Client: The target is antibiotic biosynthesis monooxygenase from Rhodobacterales: MFVVTVEFKVHQDAADRFADLLRENADRSRTDEPGCHQFDVCRNAAEPATFFLYEVYTSPQAFDAHSATAHFRHFDAAVADMVAAKTVRTYDEVWQ

The starting minibinder is: DSPSEEAKVRAIFEALIESMTESMLLKFFLKLKRALESEDEDEKETLMSLHKILFASILKKNGVDPSEEAIAFFLSLAKEKKEEFLNQ

Modelled complex:
């Protein structure tokens, strides 16, 4: 089990469009990728331009495969100019 | 493929299965079933491509060249295990 967390800060005027694109990528990842177990997209309504992602993969290799998908590459390219900051963290020890 | 390479691929596959919880295995095999059985040919091709990308990454990480033959063998192991798991 391999967990990835992502924080996005985006430009205020792009927040709603970014949310739509992010949710499409999350849905494609959850439904289509064999190695993606969970992909939650979180936003506090008081901070509409800040997003938190909680992603669960079967292994680090499943996360590498996610990064290689057409739907991720499309998302990543489509949002490049919207993102002010992106922080990615990974966790290879997960207890449930 | 040599008998040694097939033994390596099988060991890699078994390690993958052991690394997953029952919940993760259920989701993994249901997605494989969908990739194999979809009546939408575009969906079927897309989902199978996503499986092969994952399998290639696993093989490469574990020191096996991700040739079409190695990926096909890995896929054959996954199909067999899917039948065992879903038909219990």
């Amino acid at each position: 089990m391999f967990v990835v967390t992502v924080e996005f800060k985006v430009h205020q005027d792009a927040a709603d469009r970014f949310a739509d694109l992010l949710r499409e990528n999350a849905d494609r990842s959850r439904t289509d990728e064999p190695g993606c177990h969970q992909f939650d997209v979180c936003r506090n309504a008081a901070e509409p331009a800040t997003f938190f992602l909680y992603e669960v993969y079967t292994s680090p290799q499943a996360f590498d495969a996610h990064s290689a998908t057409a739907h991720f590459r499309h998302f990543d390219a489509a949002v490049a100019d919207m993102v002010a900051a992106k922080t990615v963290r990974t966790y290879d020890e997960v207890w449930q | 493929d040599s008998p040694s390479e097939e033994a390596k691929v099988r060991a890699i596959f078994e390690a993958l299965i052991e690394s997953m919880t029952e919940s993760m295995l259920l989701k993994f095999f249901l997605k494989l079933k969908r990739a194999l059985e979809s009546e939408d040919e575009d969906e079927k091709e897309t989902l199978m491509s996503l499986h092969k990308i994952l399998f290639a990454s696993i093989l490469k990480k574990n020191g096996v060249d991700p040739s079409e033959e190695a990926i096909a063998f890995f896929l054959s192991l996954a199909k067999e295990k899917k039948e065992e798991f879903l038909n219990q």

Consultant: All structures and binding effects here are computed rather than measured, and may be mistaken.

Client: The first trial changes the binder's M to L at position 20, L to K at 50, I to L at 58 and K to A at 61. How would you categorise it?

Consultant: M20 rests on target T58 and L50 on target D32 and T69, while K61 and, faintly, I58 meet target Q61. The set is predicted to be strongly affinity-reducing. No reliable bound arrangement emerges, so I cannot single out a cause.

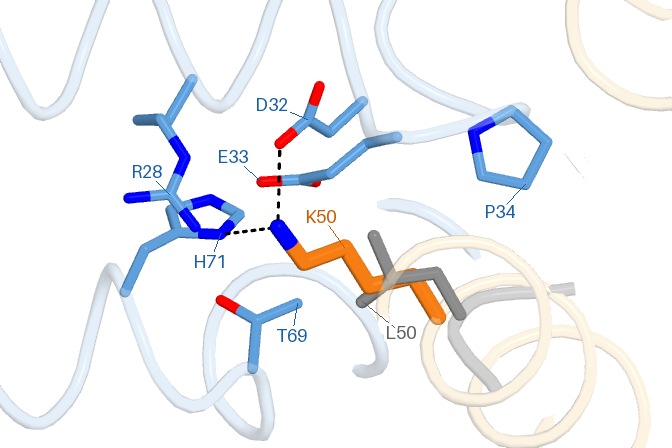
L to K at position 50 near target D32 and T69, with the old side chain gray, the new one orange and target residues blue. Dashes in these pictures mark polar contacts in a single prediction; the discussion ignores those that don't recur across predictions.

Client: Is binding preserved with M to E at position 20 and L to Y at 50?

Consultant: These again replace contacts with target T58, D32 and T69. Predicted binding is reduced, and the binder's placement is uncertain. Either the new charge or the bulky ring may fit poorly.

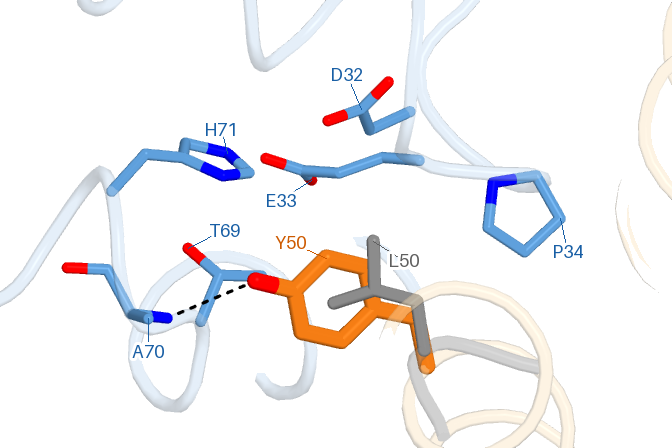
L to Y at position 50, with target D32, P34 and T69.

Client: What do T to H at position 21 and K to E at 31 do to affinity?

Consultant: T21 grazes target Q96. K31 hydrogen-bonds to the backbone of target R30, E33 and C36 and lies against E33 and P34. The pair lowers predicted affinity, leaving no dependable pose. Glutamate cannot donate lysine's hydrogen bonds, a plausible cause, though it is not tested alone.

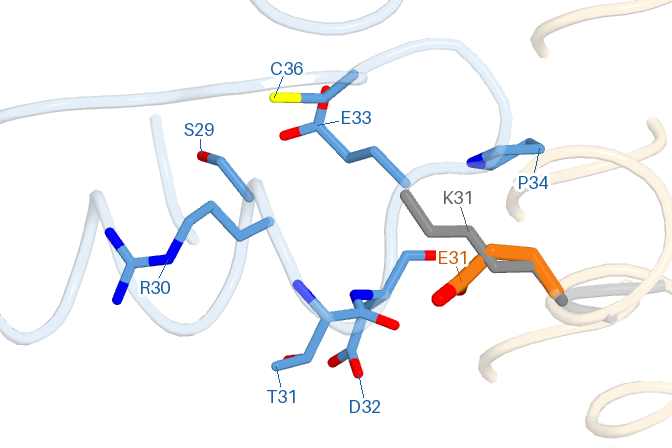
K to E at position 31, overlaid on the earlier pose beside target R30, E33 and C36.

Client: Should L to N at position 50 be avoided?

Consultant: L50, in helix 3, sits against target D32 and T69. No, this boosts predicted binding and becomes the current lead. N50 hydrogen-bonds to the backbone of target D32, suggesting that a compact amide suits this polar spot. Binder I53 also gains contact with target A68, and binder S57 bonds to the backbone of target Q61, while binder K27 loosens from target H37.

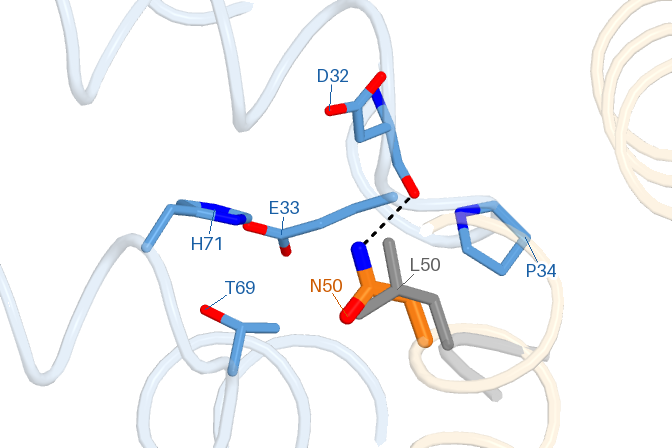
L to N at position 50, with target D32, E33 and T69.

Client: How would you categorise T to K at position 46, H to T at 51, L to T at 54 and I to H at 58?

Consultant: Along helix 3, T46 meets target D32, H51 meets target P34, L54 covers target P34, A62 and A65, and I58 skims target Q61. The set is computed to be strongly affinity-reducing, with no trustworthy pose. Shrinking the side chains around target P34 may contribute.

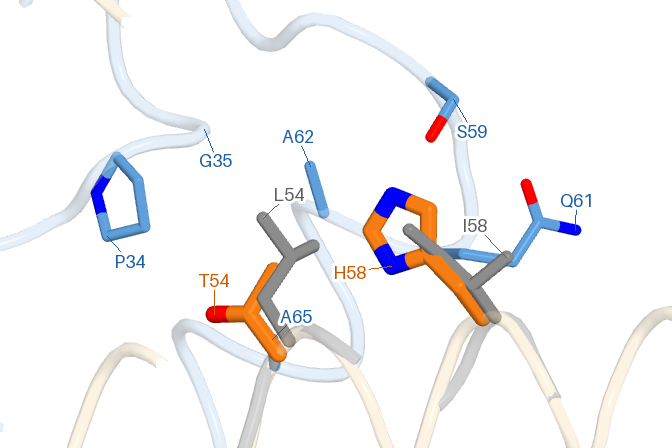
L to T at position 54 and I to H at 58, overlaid on the earlier pose near target P34, Q61 and A62.

Client: Is binding preserved with L to K at position 25 and K to Q at 27?

Consultant: In helix 2, L25 has no steady target contact and K27 only brushes target H37. Predicted binding is preserved and improved, so both join the current lead. Q27 lies against that histidine and hydrogen-bonds to it, while K25 finds no steady partner. The neutral amide offers a plausible explanation, but the two effects are not separated.

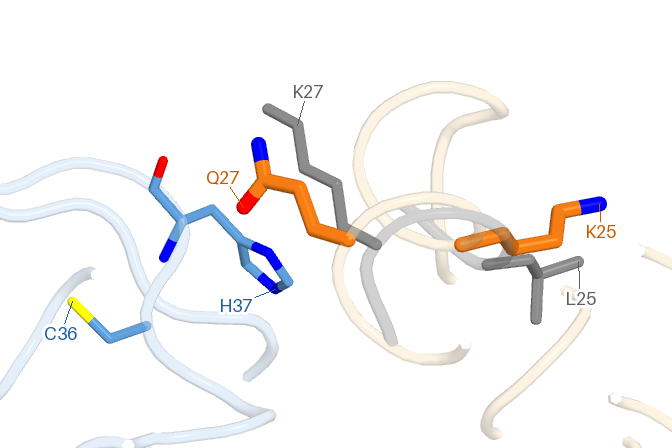
K to Q at position 27 and L to K at 25, with target C36 and H37.

Client: What do T to Y at position 21 and M to E at 24 do to affinity?

Consultant: T21, in a loop, grazes target M1, and M24, in helix 2, rests on target H37 and T58. The pair lowers predicted affinity. Y21 settles against target M1, but E24 keeps only target H37. Losing methionine's flexible, nonpolar surface may outweigh the added contact.

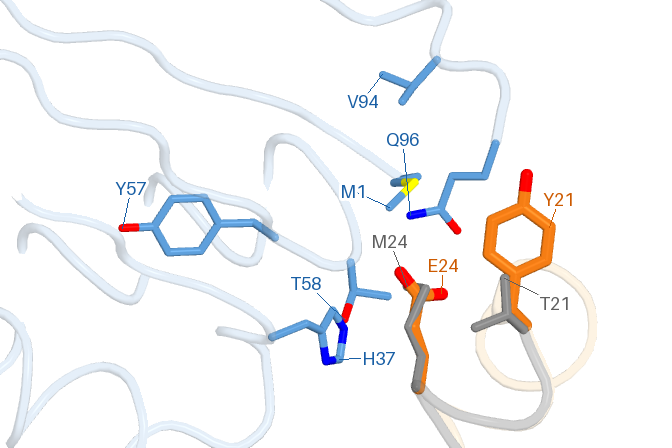
M to E at position 24 and T to Y at 21, with target M1, H37 and T58.

Client: Should L to R at position 54 be avoided?

Consultant: L54 nestles among target P34, A62 and A65. Yes, predicted binding drops sharply, and no convincing complex forms in the model. Proline and two alanines make a nonpolar patch that probably cannot accommodate a long, charged side chain.

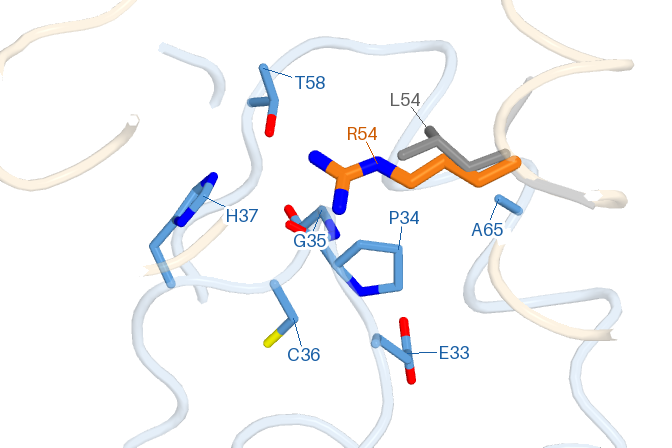
L to R at position 54, overlaid on the earlier pose near target P34 and A65.

Client: How would you categorise L to F at position 86?

Consultant: L86, in helix 4, has no lasting target contact. The substitution is predicted to be affinity-neutral and is not kept. F86 also stays off the interface, which probably explains this, although binder T46 gains contact with target D32.

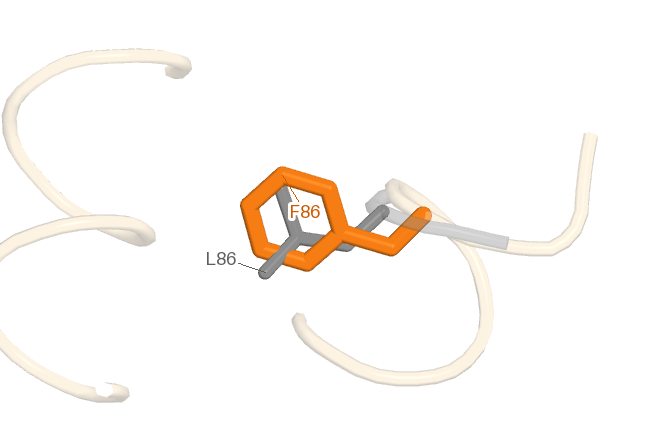
L to F at position 86, with no target residue close enough to draw.

Client: Is binding preserved with M to R at position 24, R to L at 34, T to E at 46 and L to R at 54?

Consultant: M24 touches target H37 and T58, and L54 covers the nonpolar patch. R34 bonds to the backbone of target T31 and forms a salt bridge with target D32, while T46 brushes target R28 and D32. No, predicted binding is greatly reduced, with no reliable placement. Arginine at 54 could suffice, and removing the salt bridge while adding an acid nearby may compound it.

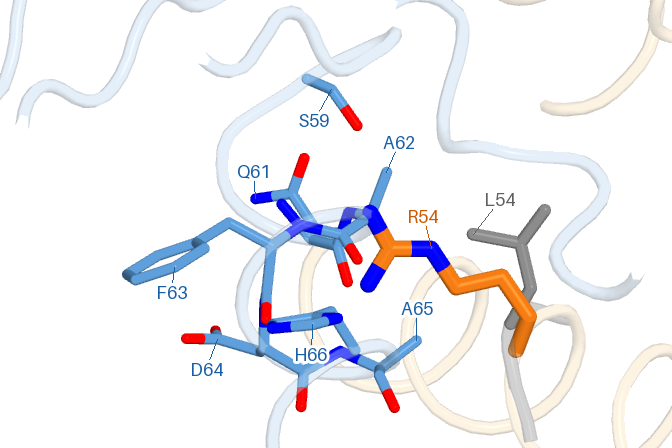
L to R at position 54, overlaid on the earlier pose near target Q61, A62 and A65.

Client: What does L to E at position 47 do to affinity?

Consultant: L47, in helix 3, leans on target D32. The substitution lowers predicted affinity greatly. E47 still touches that aspartate, bringing two negative charges together, so repulsion is the likely cause.

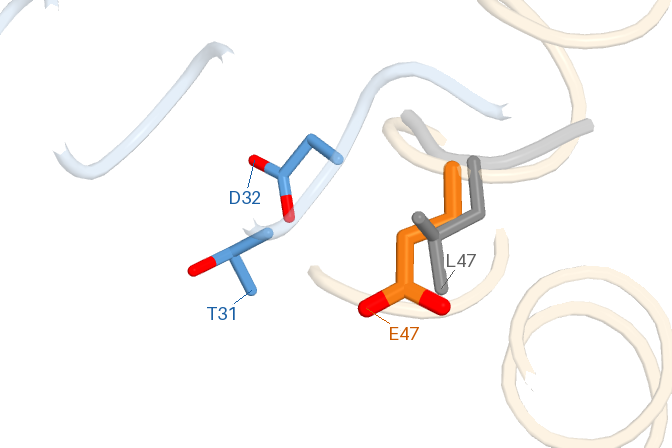
L to E at position 47, with target T31 and D32.

Client: Should I avoid combining L to N at position 16, T to N at 21, L to Y at 47 and H to L at 51?

Consultant: L16 and T21 lightly touch target T58 and M1 respectively, while L47 meets target D32 and H51 target P34. Yes, predicted binding drops. Both asparagines stay peripheral, Y47 spans target D32 and P34, and L51 keeps the proline contact. Binder M24 shifts from target T58 to M1, and binder T46 gains target D32, but binder R34 loses its salt bridge, which may be the costly change.

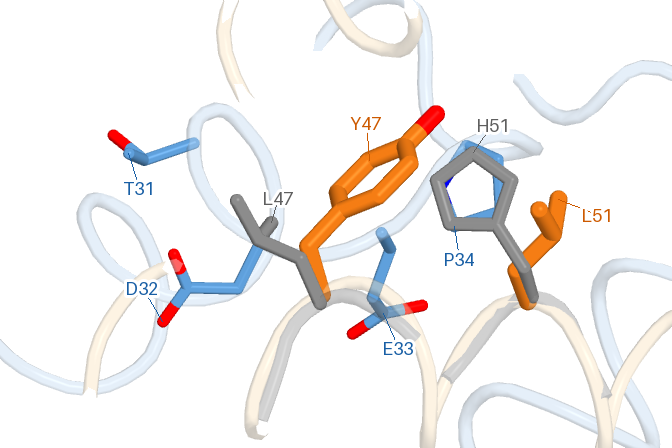
L to Y at position 47 and H to L at 51, with target D32 and P34.

Client: How would you categorise D to S at position 1, A to N at 15, T to V at 46 and K to A at 61?

Consultant: D1 and A15 have no steady target contacts, T46 grazes target R28 and D32, and K61 lies against target Q61. The set is predicted to be affinity-enhancing, and all four enter the current lead. S1 and N15 stay off the interface, V46 grazes target D32, and A61 still meets target Q61. These contacts do not explain the gain.

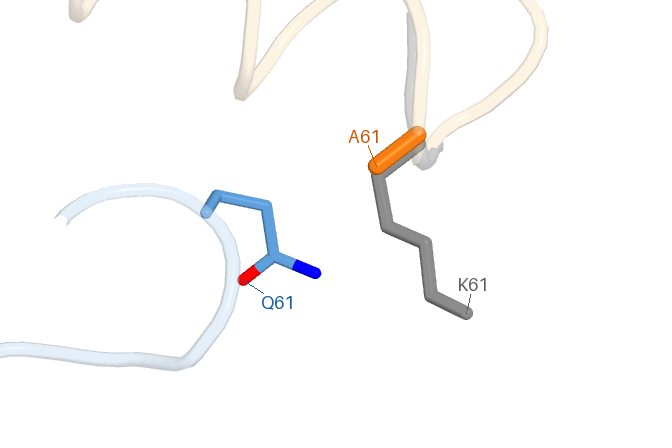
K to A at position 61, with target Q61.

Client: Is binding preserved with M to E at position 24 and Q to R at 27?

Consultant: M24 now rests on target M1 and H37, and Q27 hydrogen-bonds to that histidine. No, predicted binding falls steeply. R27 keeps the bond and binder K31 gains target P34, but E24 loses target M1 and binder M20 loses target T58. Glutamate at 24 again accompanies lost packing, making it a suspect, though arginine may contribute.

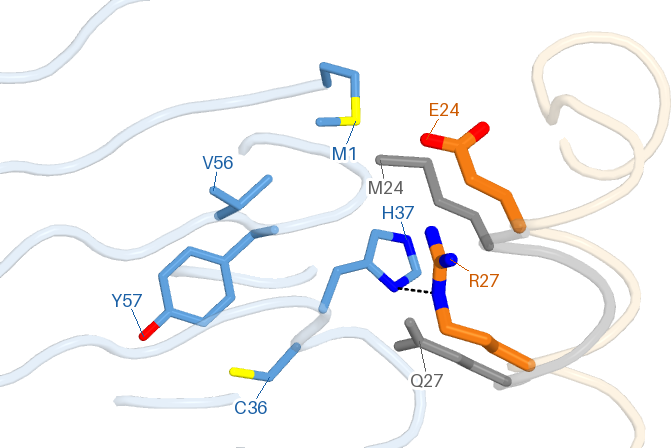
M to E at position 24 and Q to R at 27, with target M1 and H37.

Client: What does L to F at position 16 do to affinity?

Consultant: L16, in helix 1, just reaches target T58. Predicted affinity holds steady, and the current lead stays. F16 makes the same glancing contact, so the larger ring apparently adds little.

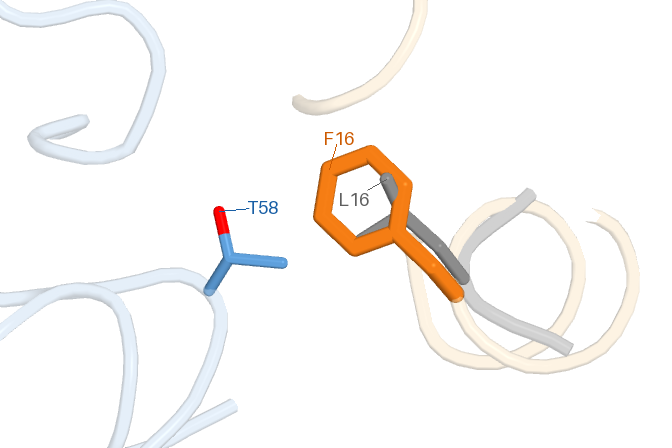
L to F at position 16, with target T58.

Client: Should S to E at position 4 be avoided?

Consultant: S4, in helix 1, has no stable target contact. Not necessarily; it is predicted to be neutral, though it is not kept. E4 has no target partner either, so its charge probably matters little.

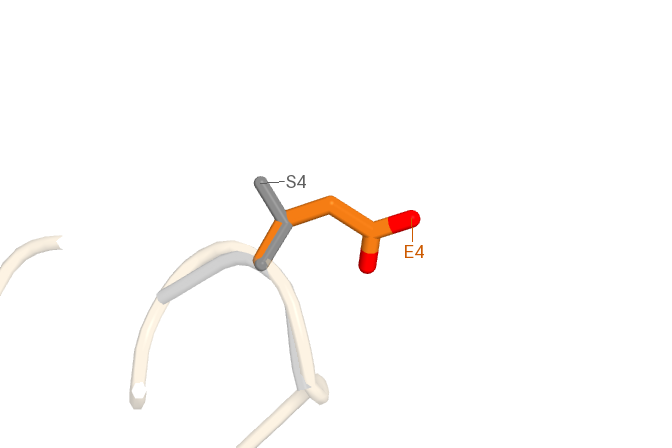
S to E at position 4, with no target residue close enough to draw.

Client: Which design comes out best overall?

Consultant: The current lead, predicted to bind far better than the start, carries S1, N15, K25, Q27, V46, N50 and A61: SSPSEEAKVRAIFENLIESMTESMKLQFFLKLKRALESEDEDEKEVLMSNHKILFASILKANGVDPSEEAIAFFLSLAKEKKEEFLNQ

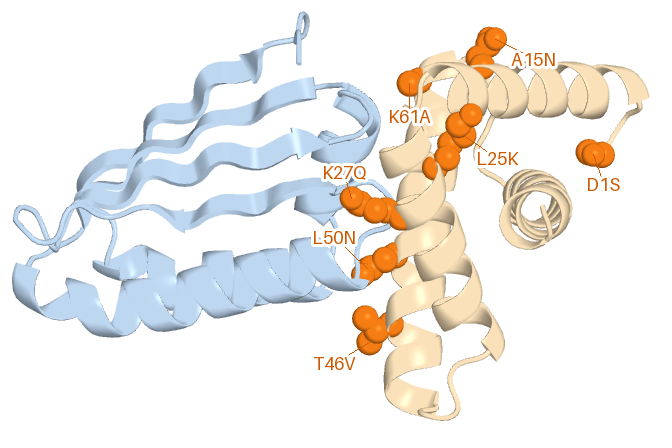
The final complex, with the target pale blue, the binder pale orange and side chains that differ from the start as orange spheres.

Client: What does this target want from a binder?

Consultant: The predictions favor hydrogen bonding along the target's R30 to H37 stretch. Binder K31 and N50 engage its backbone, binder R34 pairs with target D32, and binder Q27 bonds to target H37. Of these, only N50 is tested alone.

They also favor nonpolar packing, especially leucine at binder 54 against target P34, A62 and A65. Binder F28 and H51 flank that proline, binder I53 and S57 line the target's Q61 to A68 stretch, and methionines at binder 20 and 24 cover target T58, M1 and H37.

They argue most clearly against arginine at binder 54 and glutamate at binder 47, beside target D32. Less directly, they discourage charge at binder 24, an acid at 31, long or bulky residues at 50, and losing the R34 salt bridge.